How does a helical binder cover a surface where greasy side chains sit among lysines and exposed backbone groups? It has to bury the hydrocarbon without stranding the polar atoms that lose their water. That was the problem posed by this site on a type III toxin-antitoxin system ToxN/AbiQ family toxin from Peptostreptococcaceae.

Target sequence: MSKSTKEIKLIFLSSEFYSDYPKRNYSEILIKHDRPYIMFKVTIDDIDFAIPFRSNIPHKNAFFTDEKNKCGIDYSKSIVIKKPIYINISEQPTIRANEFKIFKSKDYIIKNEFKKYLKEYKKAAKKQDVKRNKDFCQFSSLQYFHSDIGL

Starting 92-residue minibinder: GFKDLTPKEQKALQKKNRKKLKKVLKKEIKKADKEVGFTKKQLKEFKAYALKFFNKLVDQLDEEGGPSTLPEQIELVKFQTDNLLALWLRSQ

Predicted structure:
Amino acid sequence: MSKSTKEIKLIFLSSEFYSDYPKRNYSEILIKHDRPYIMFKVTIDDIDFAIPFRSNIPHKNAFFTDEKNKCGIDYSKSIVIKKPIYINISEQPTIRANEFKIFKSKDYIIKNEFKKYLKEYKKAAKKQDVKRNKDFCQFSSLQYFHSDIGL
Amino acid sequence: GFKDLTPKEQKALQKKNRKKLKKVLKKEIKKADKEVGFTKKQLKEFKAYALKFFNKLVDQLDEEGGPSTLPEQIELVKFQTDNLLALWLRSQ
């Protein structure tokens, strides 16, 4: 039987997260992002990932909710929620009806696409002497979470 | 559709829909209580928490107006309530 909550949750990140991950050291993490993150566990590793909604996504590693404006869920800016305090419990995102309509039936697709992105990232990270792989890692926020994702 | 209604008719429909959506919220809280087994204090606290963000959601839906339908709005209230439960439980 399904649990009381869905696998994917909408969150804001806390001020504690942004304090521990300042832009000058974590340039690929979106700073003080005012759009929600989706959060879910990757069952294999029992790790909480959070992936931001953004606009003007300049690449294909995303689930697009608005192709015209390149809006969607950007896998390349994902982060690992290492501490419960990184989840903002005092502010909760509301979601526009049109965004929910696109998002709601796509849990399975989004999760599978992110698992594929994670596998591709890990492969690239193991062969960074190849320039394409090094570039892939440098433009991914996952570069900061190697110990968390088994690298 | 909603846009074809007069402003008075739009407000009446939104008021009617808010009442229906609040009934959905109450049912979802009852489900959450069954699943979690709230204490009396927890139930009171979760109700207040959920109602706060329910009102924010419905205010947003009223501001948006059409095109969302009542069935779509019901689905959204259910999703938000589940989301709030998960986050509230983490804070306990």

Nothing was measured in a lab: structures and outcomes alike were computed predictions.

The binder initially made most of its contacts through helix 3, with help from helix 2. Each step mutated the best design so far, which I call the parent. Residues below are the binder's unless marked as the target's.

Step 1 combined L76H and R90H in helix 3. L76 had rested on target A97 and F100, while R90 had paired with target D48 and touched target I87. According to the structural model, the pair greatly increased binding, and it became the parent. H76 kept target F100 and hydrogen-bonded to the target's I95 backbone. H90 lay against target I8, P84 and I87, bonding to the backbone of that proline. Compact rings that both pack and hydrogen-bond plausibly suited this surface, though neither mutation was tested alone.

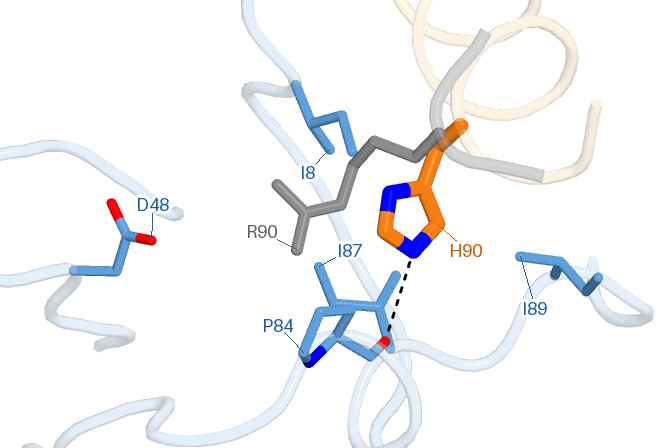
R90H near target I8, D48, P84 and I87, with the old side chain gray, the new one orange and target residues blue. Throughout, dashed lines are the polar contacts of just the one model drawn; a bond that most other predictions lack is treated as absent in the text.

Step 2 was A48K, at a helix 2 position with no lasting target contact. The prediction put it roughly on par with the parent, which stayed. The lysine found no partner either.

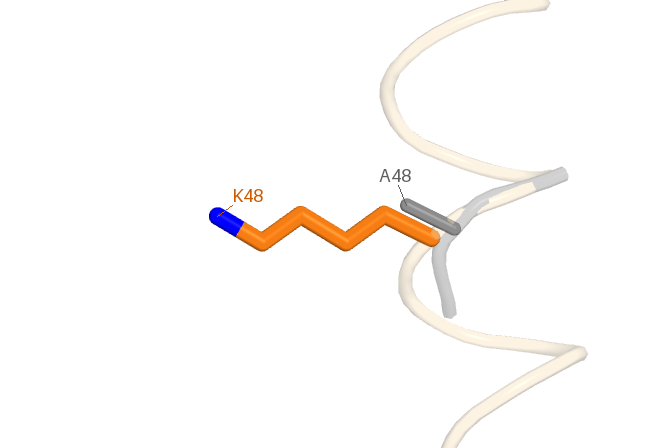
A48K, with no target residue close enough to draw.

Step 3 paired T6E, in a loop off the interface, with H90L, replacing the ring against target I8, P84 and I87. The modelled binder appeared to match the parent and was not kept. E6 made no steady contact, and L90 retained only target I87. New contacts elsewhere, including Y49 with target Q92, may have offset the loss.

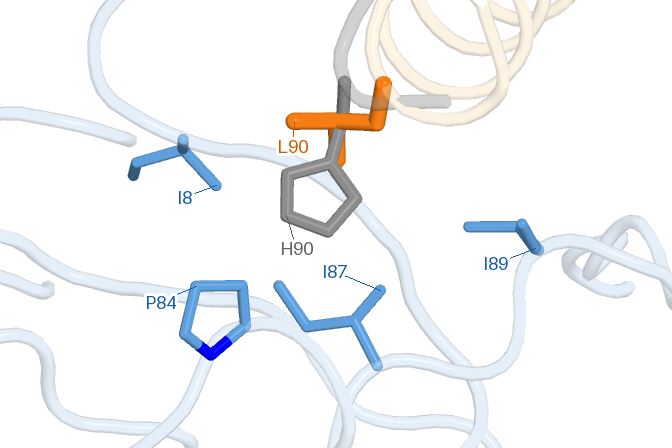
H90L beside target I8, P84, I87 and I89.

Step 4 made F79Y, N83V and A86S in helix 3. F79 had nestled among target K9, L10, F100 and F103, N83 had bonded to the target's K9 and L10 backbone, and A86 had touched target K6 and I8. Predicted binding decreased, so the set was dropped. Y79 and S86 kept the same neighbours, but valine has no polar side chain and lost both bonds, making N83V the likeliest cause.

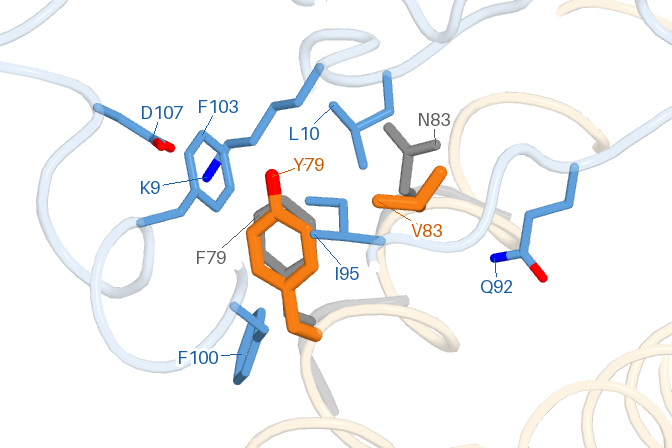
F79Y and N83V with target K9, L10, F100 and F103.

Step 5 tried H76W and N83E, where the old residues had bonded to the target backbone at I95 and at K9 and L10, respectively. The variant was predicted to be much looser and was discarded. Both replacements still made those bonds, so the contacts explain little. Tryptophan's bulk or a partly buried glutamate charge could have been responsible.

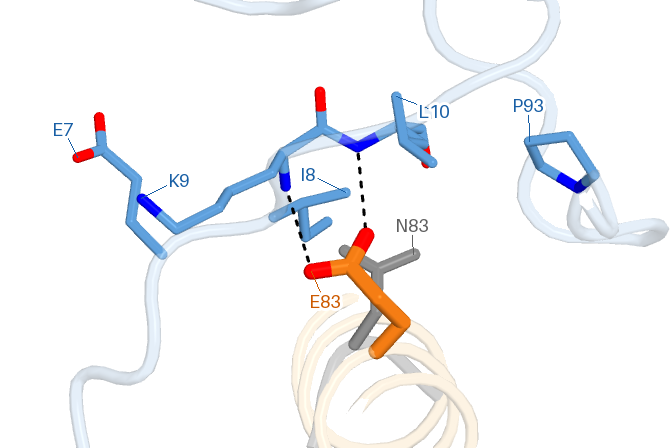
N83E near target I8, K9, L10 and P93.

Step 6, E75T, changed the helix 3 glutamate that paired with target K104. With it in place, the binder appeared to equal the parent in the model, and E75 stayed. T75 leaned on target F100 instead, suggesting that the salt bridge was either worth little or replaceable by packing.

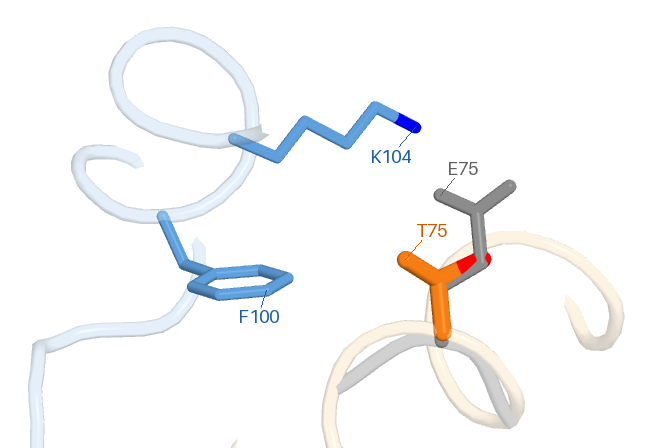
E75T with target F100 and K104.

Step 7 was F53L in helix 2, where the ring had covered target Q92 and T94. Computed binding was essentially unaffected, and the parent stood. L53 only grazed that target loop, but K56 gained contacts with it, perhaps compensating.

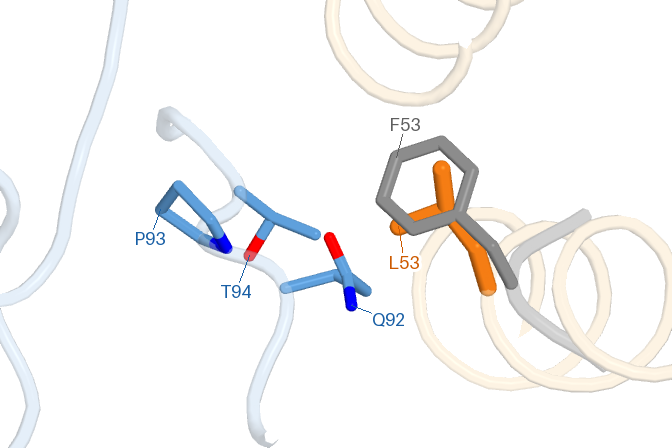
F53L beside target Q92, P93 and T94.

Step 8, E64Y, replaced a helix 2 residue bonded to the target's A97 backbone. The binder was expected to be about as tight as the parent and was not retained. Y64 had no stable partner, while small contacts shifted elsewhere, so the original bond was probably dispensable.

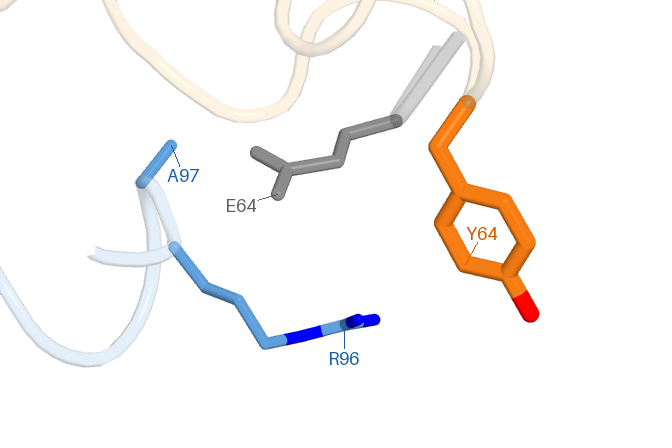
E64Y near target R96 and A97.

Step 9 combined Q60N, N83D and L89V. Q60, in helix 2, had bonded to target T94 and the target's I95 backbone, N83 had held the backbone of target K9 and L10, and L89 had brushed target K3 and K6. In the model, this binder fell far short of the parent and was dropped. N60 and V89 lost contact, whereas D83 kept the backbone bonds and added one to target Q92. Shorter reach at 60 and the cost of burying a charge at 83 were both plausible causes.

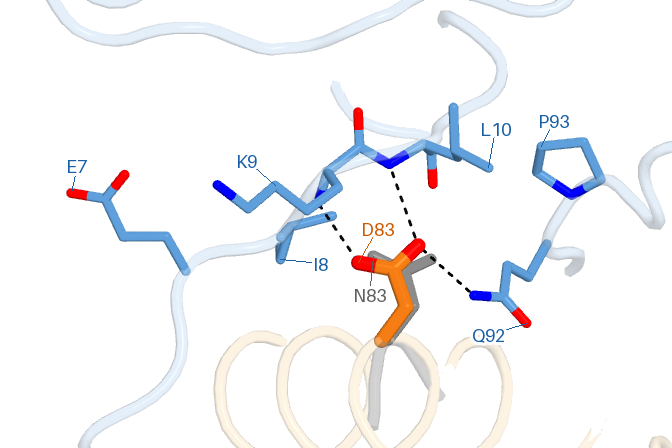
N83D among target K9, L10, Q92 and P93.

Step 10 brought together H76Q, A86S and H90L. The old residues had met the target at I95 and F100, at K6 and I8, and at I8, P84 and I87, respectively. The model indicated decreased binding, so the parent remained. Q76 preserved histidine's contacts, S86 moved to target K9, and L90 only skimmed target I87 and I89. F79 and N83 also lost their hold on target K9. Since H90L had been tolerated in step 3, the combination may have mattered.

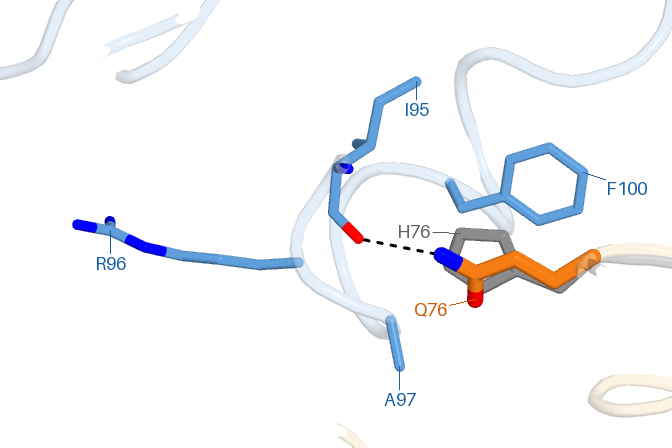
H76Q with target I95, R96, A97 and F100.

Step 11 introduced F79W, in the patch around target L10, F100 and F103, and L87Y, where leucine had touched target I8. The prediction was a looser binder, and neither was kept. W79 had unchanged neighbours, while Y87 spread across target I8, I11, I87, I89, Q92 and P93 and bonded to the target's L10 backbone. Y49 and Q80 lost bonds to the target backbone, however, so the added bulk may have disturbed the fit.

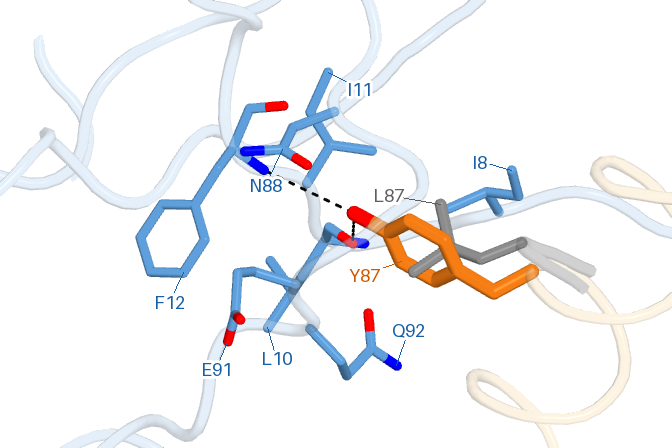
L87Y among target I8, L10, I11 and Q92.

Step 12 made H76L, A86Y and L87M. H76 had engaged target I95 and F100, A86 target K6 and I8, and L87 target I8. The modelled binder appeared to underperform the parent badly and was set aside. L76 still packed but lost the backbone bond, Y86 reached target K9 and K41, and M87 made only glancing contacts. Q60 and Q80 also lost bonds, to target T94 and P93, which suggested weaker polar anchoring along that loop.

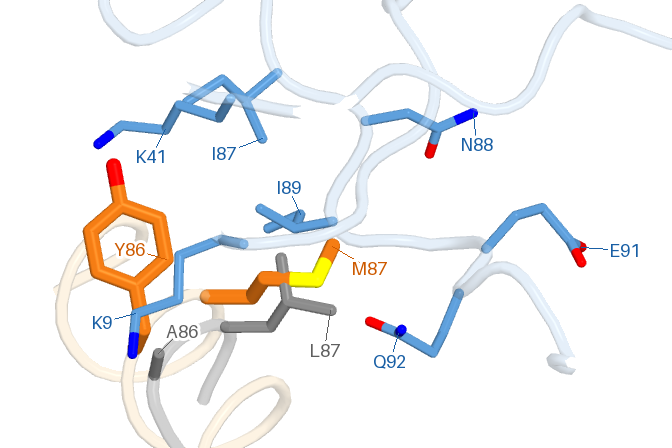
L87M and A86Y near target K9, K41, I89 and Q92.

Step 13 was P67E, at a loop proline that had grazed target K101. According to the model, it increased binding, and it was carried forward. E67 made a backbone hydrogen bond with target K101, although H76 and Q80 lost their bonds to the target backbone. Removing proline's ring may have let the loop settle better, and an acid probably suited this lysine-rich area.

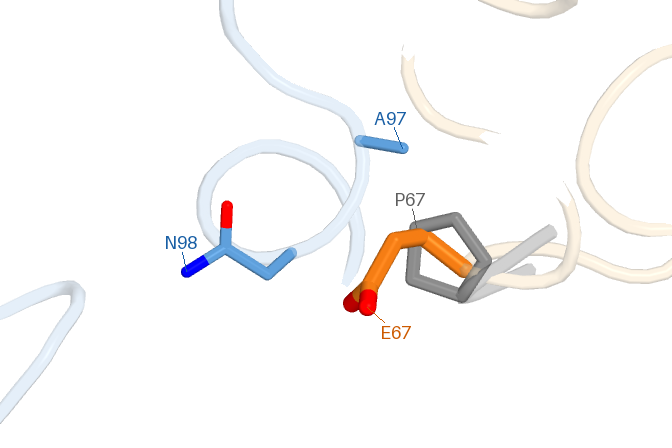
P67E beside target A97 and N98.

Step 14 combined L57N, Q60N and F79W. L57 had rested on target T94, Q60 had bonded to target T94 and I95, and F79 had sat against target K9, L10, F100 and F103. The result was computed to be much looser, leaving the parent unchanged. N57 and W79 kept their contacts, but N60 lost its bonds. That echoed step 9 and pointed to reach at 60, though F79W had also appeared in a losing set.

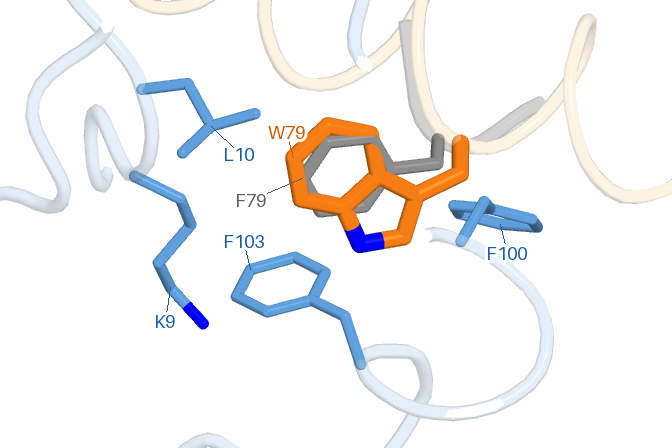
F79W with target K9, L10, F100 and F103.

Step 15 made F53G, L84S and A86S. F53 had lain against target E91 and Q92, L84 against target Q92, and A86 against target K6 and I8. With these in place, the binder was predicted to outbind the parent and replaced it. G53 scarcely met target Q92, but S84, K56 and the Y49 backbone all hydrogen-bonded to that residue, and S86 shifted to target K9. Trading greasy bulk for polar partners around a glutamine probably helped, though no single mutation could be credited.

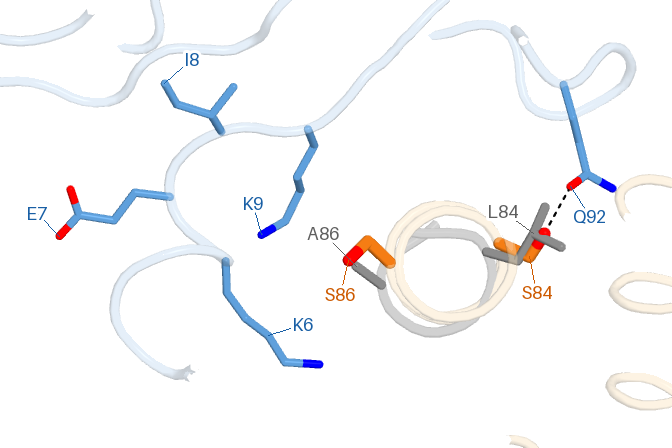
A86S and L84S near target K6, I8, K9 and Q92.

Step 16 tried K52T, E75Y and S91L. K52 had brushed target Q92, E75 had paired with target K104, and S91 had touched target I89. Modelled binding was about the same, so the parent stayed. Y75 lay on target F100 and K104, perhaps making up for the salt bridge, while T52 and L91 kept the old neighbours.

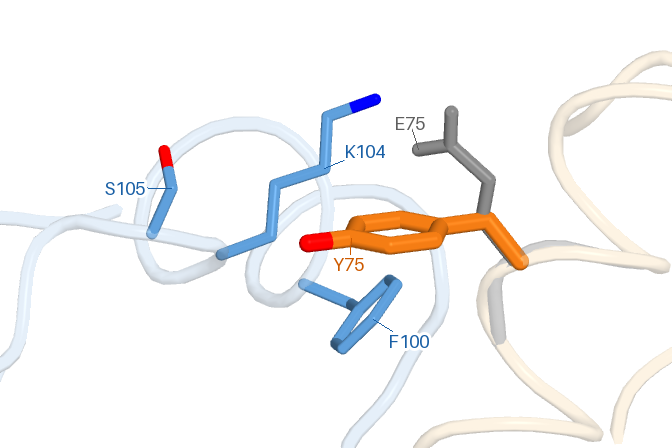
E75Y beside target F100, K104 and S105.

The best design overall came from step 15 and carried F53G, P67E, H76 and H90 from the first step, L84S and A86S. It had a confidently modelled interface and was predicted to bind far better than the start.

Final sequence: GFKDLTPKEQKALQKKNRKKLKKVLKKEIKKADKEVGFTKKQLKEFKAYALKGFNKLVDQLDEEGGESTLPEQIEHVKFQTDNSLSLWLHSQ

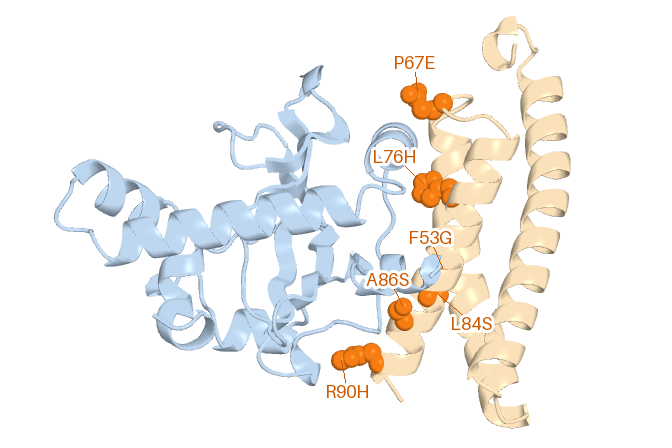
The final complex, with the target pale blue, the binder pale orange and side chains that differ from the start as orange spheres.

For this target, the predictions favored modest hydrophobic packing surrounded by hydrogen bonds to exposed backbone. F79 supplied the packing, against target L10, F100 and F103. Around it, the preferred residues were a glutamine at 60 long enough to reach target T94 and I95, histidine at 76 for target I95 and F100, and a neutral asparagine at 83 for the target's L10 backbone. Histidine at 90 suited target P84 and I87, though leucine was tolerated in one setting. The predictions also favored glutamate over proline at 67, and small residues at 53, 84 and 86, taken together, with polar partners around target Q92.

Positions 48, 64 and 75 were forgiving of what was tried. The changes to avoid, all judged from combined mutations, were shortening 60, putting valine or an acid at 83, using leucine or tryptophan at 76, and enlarging 79 or 87.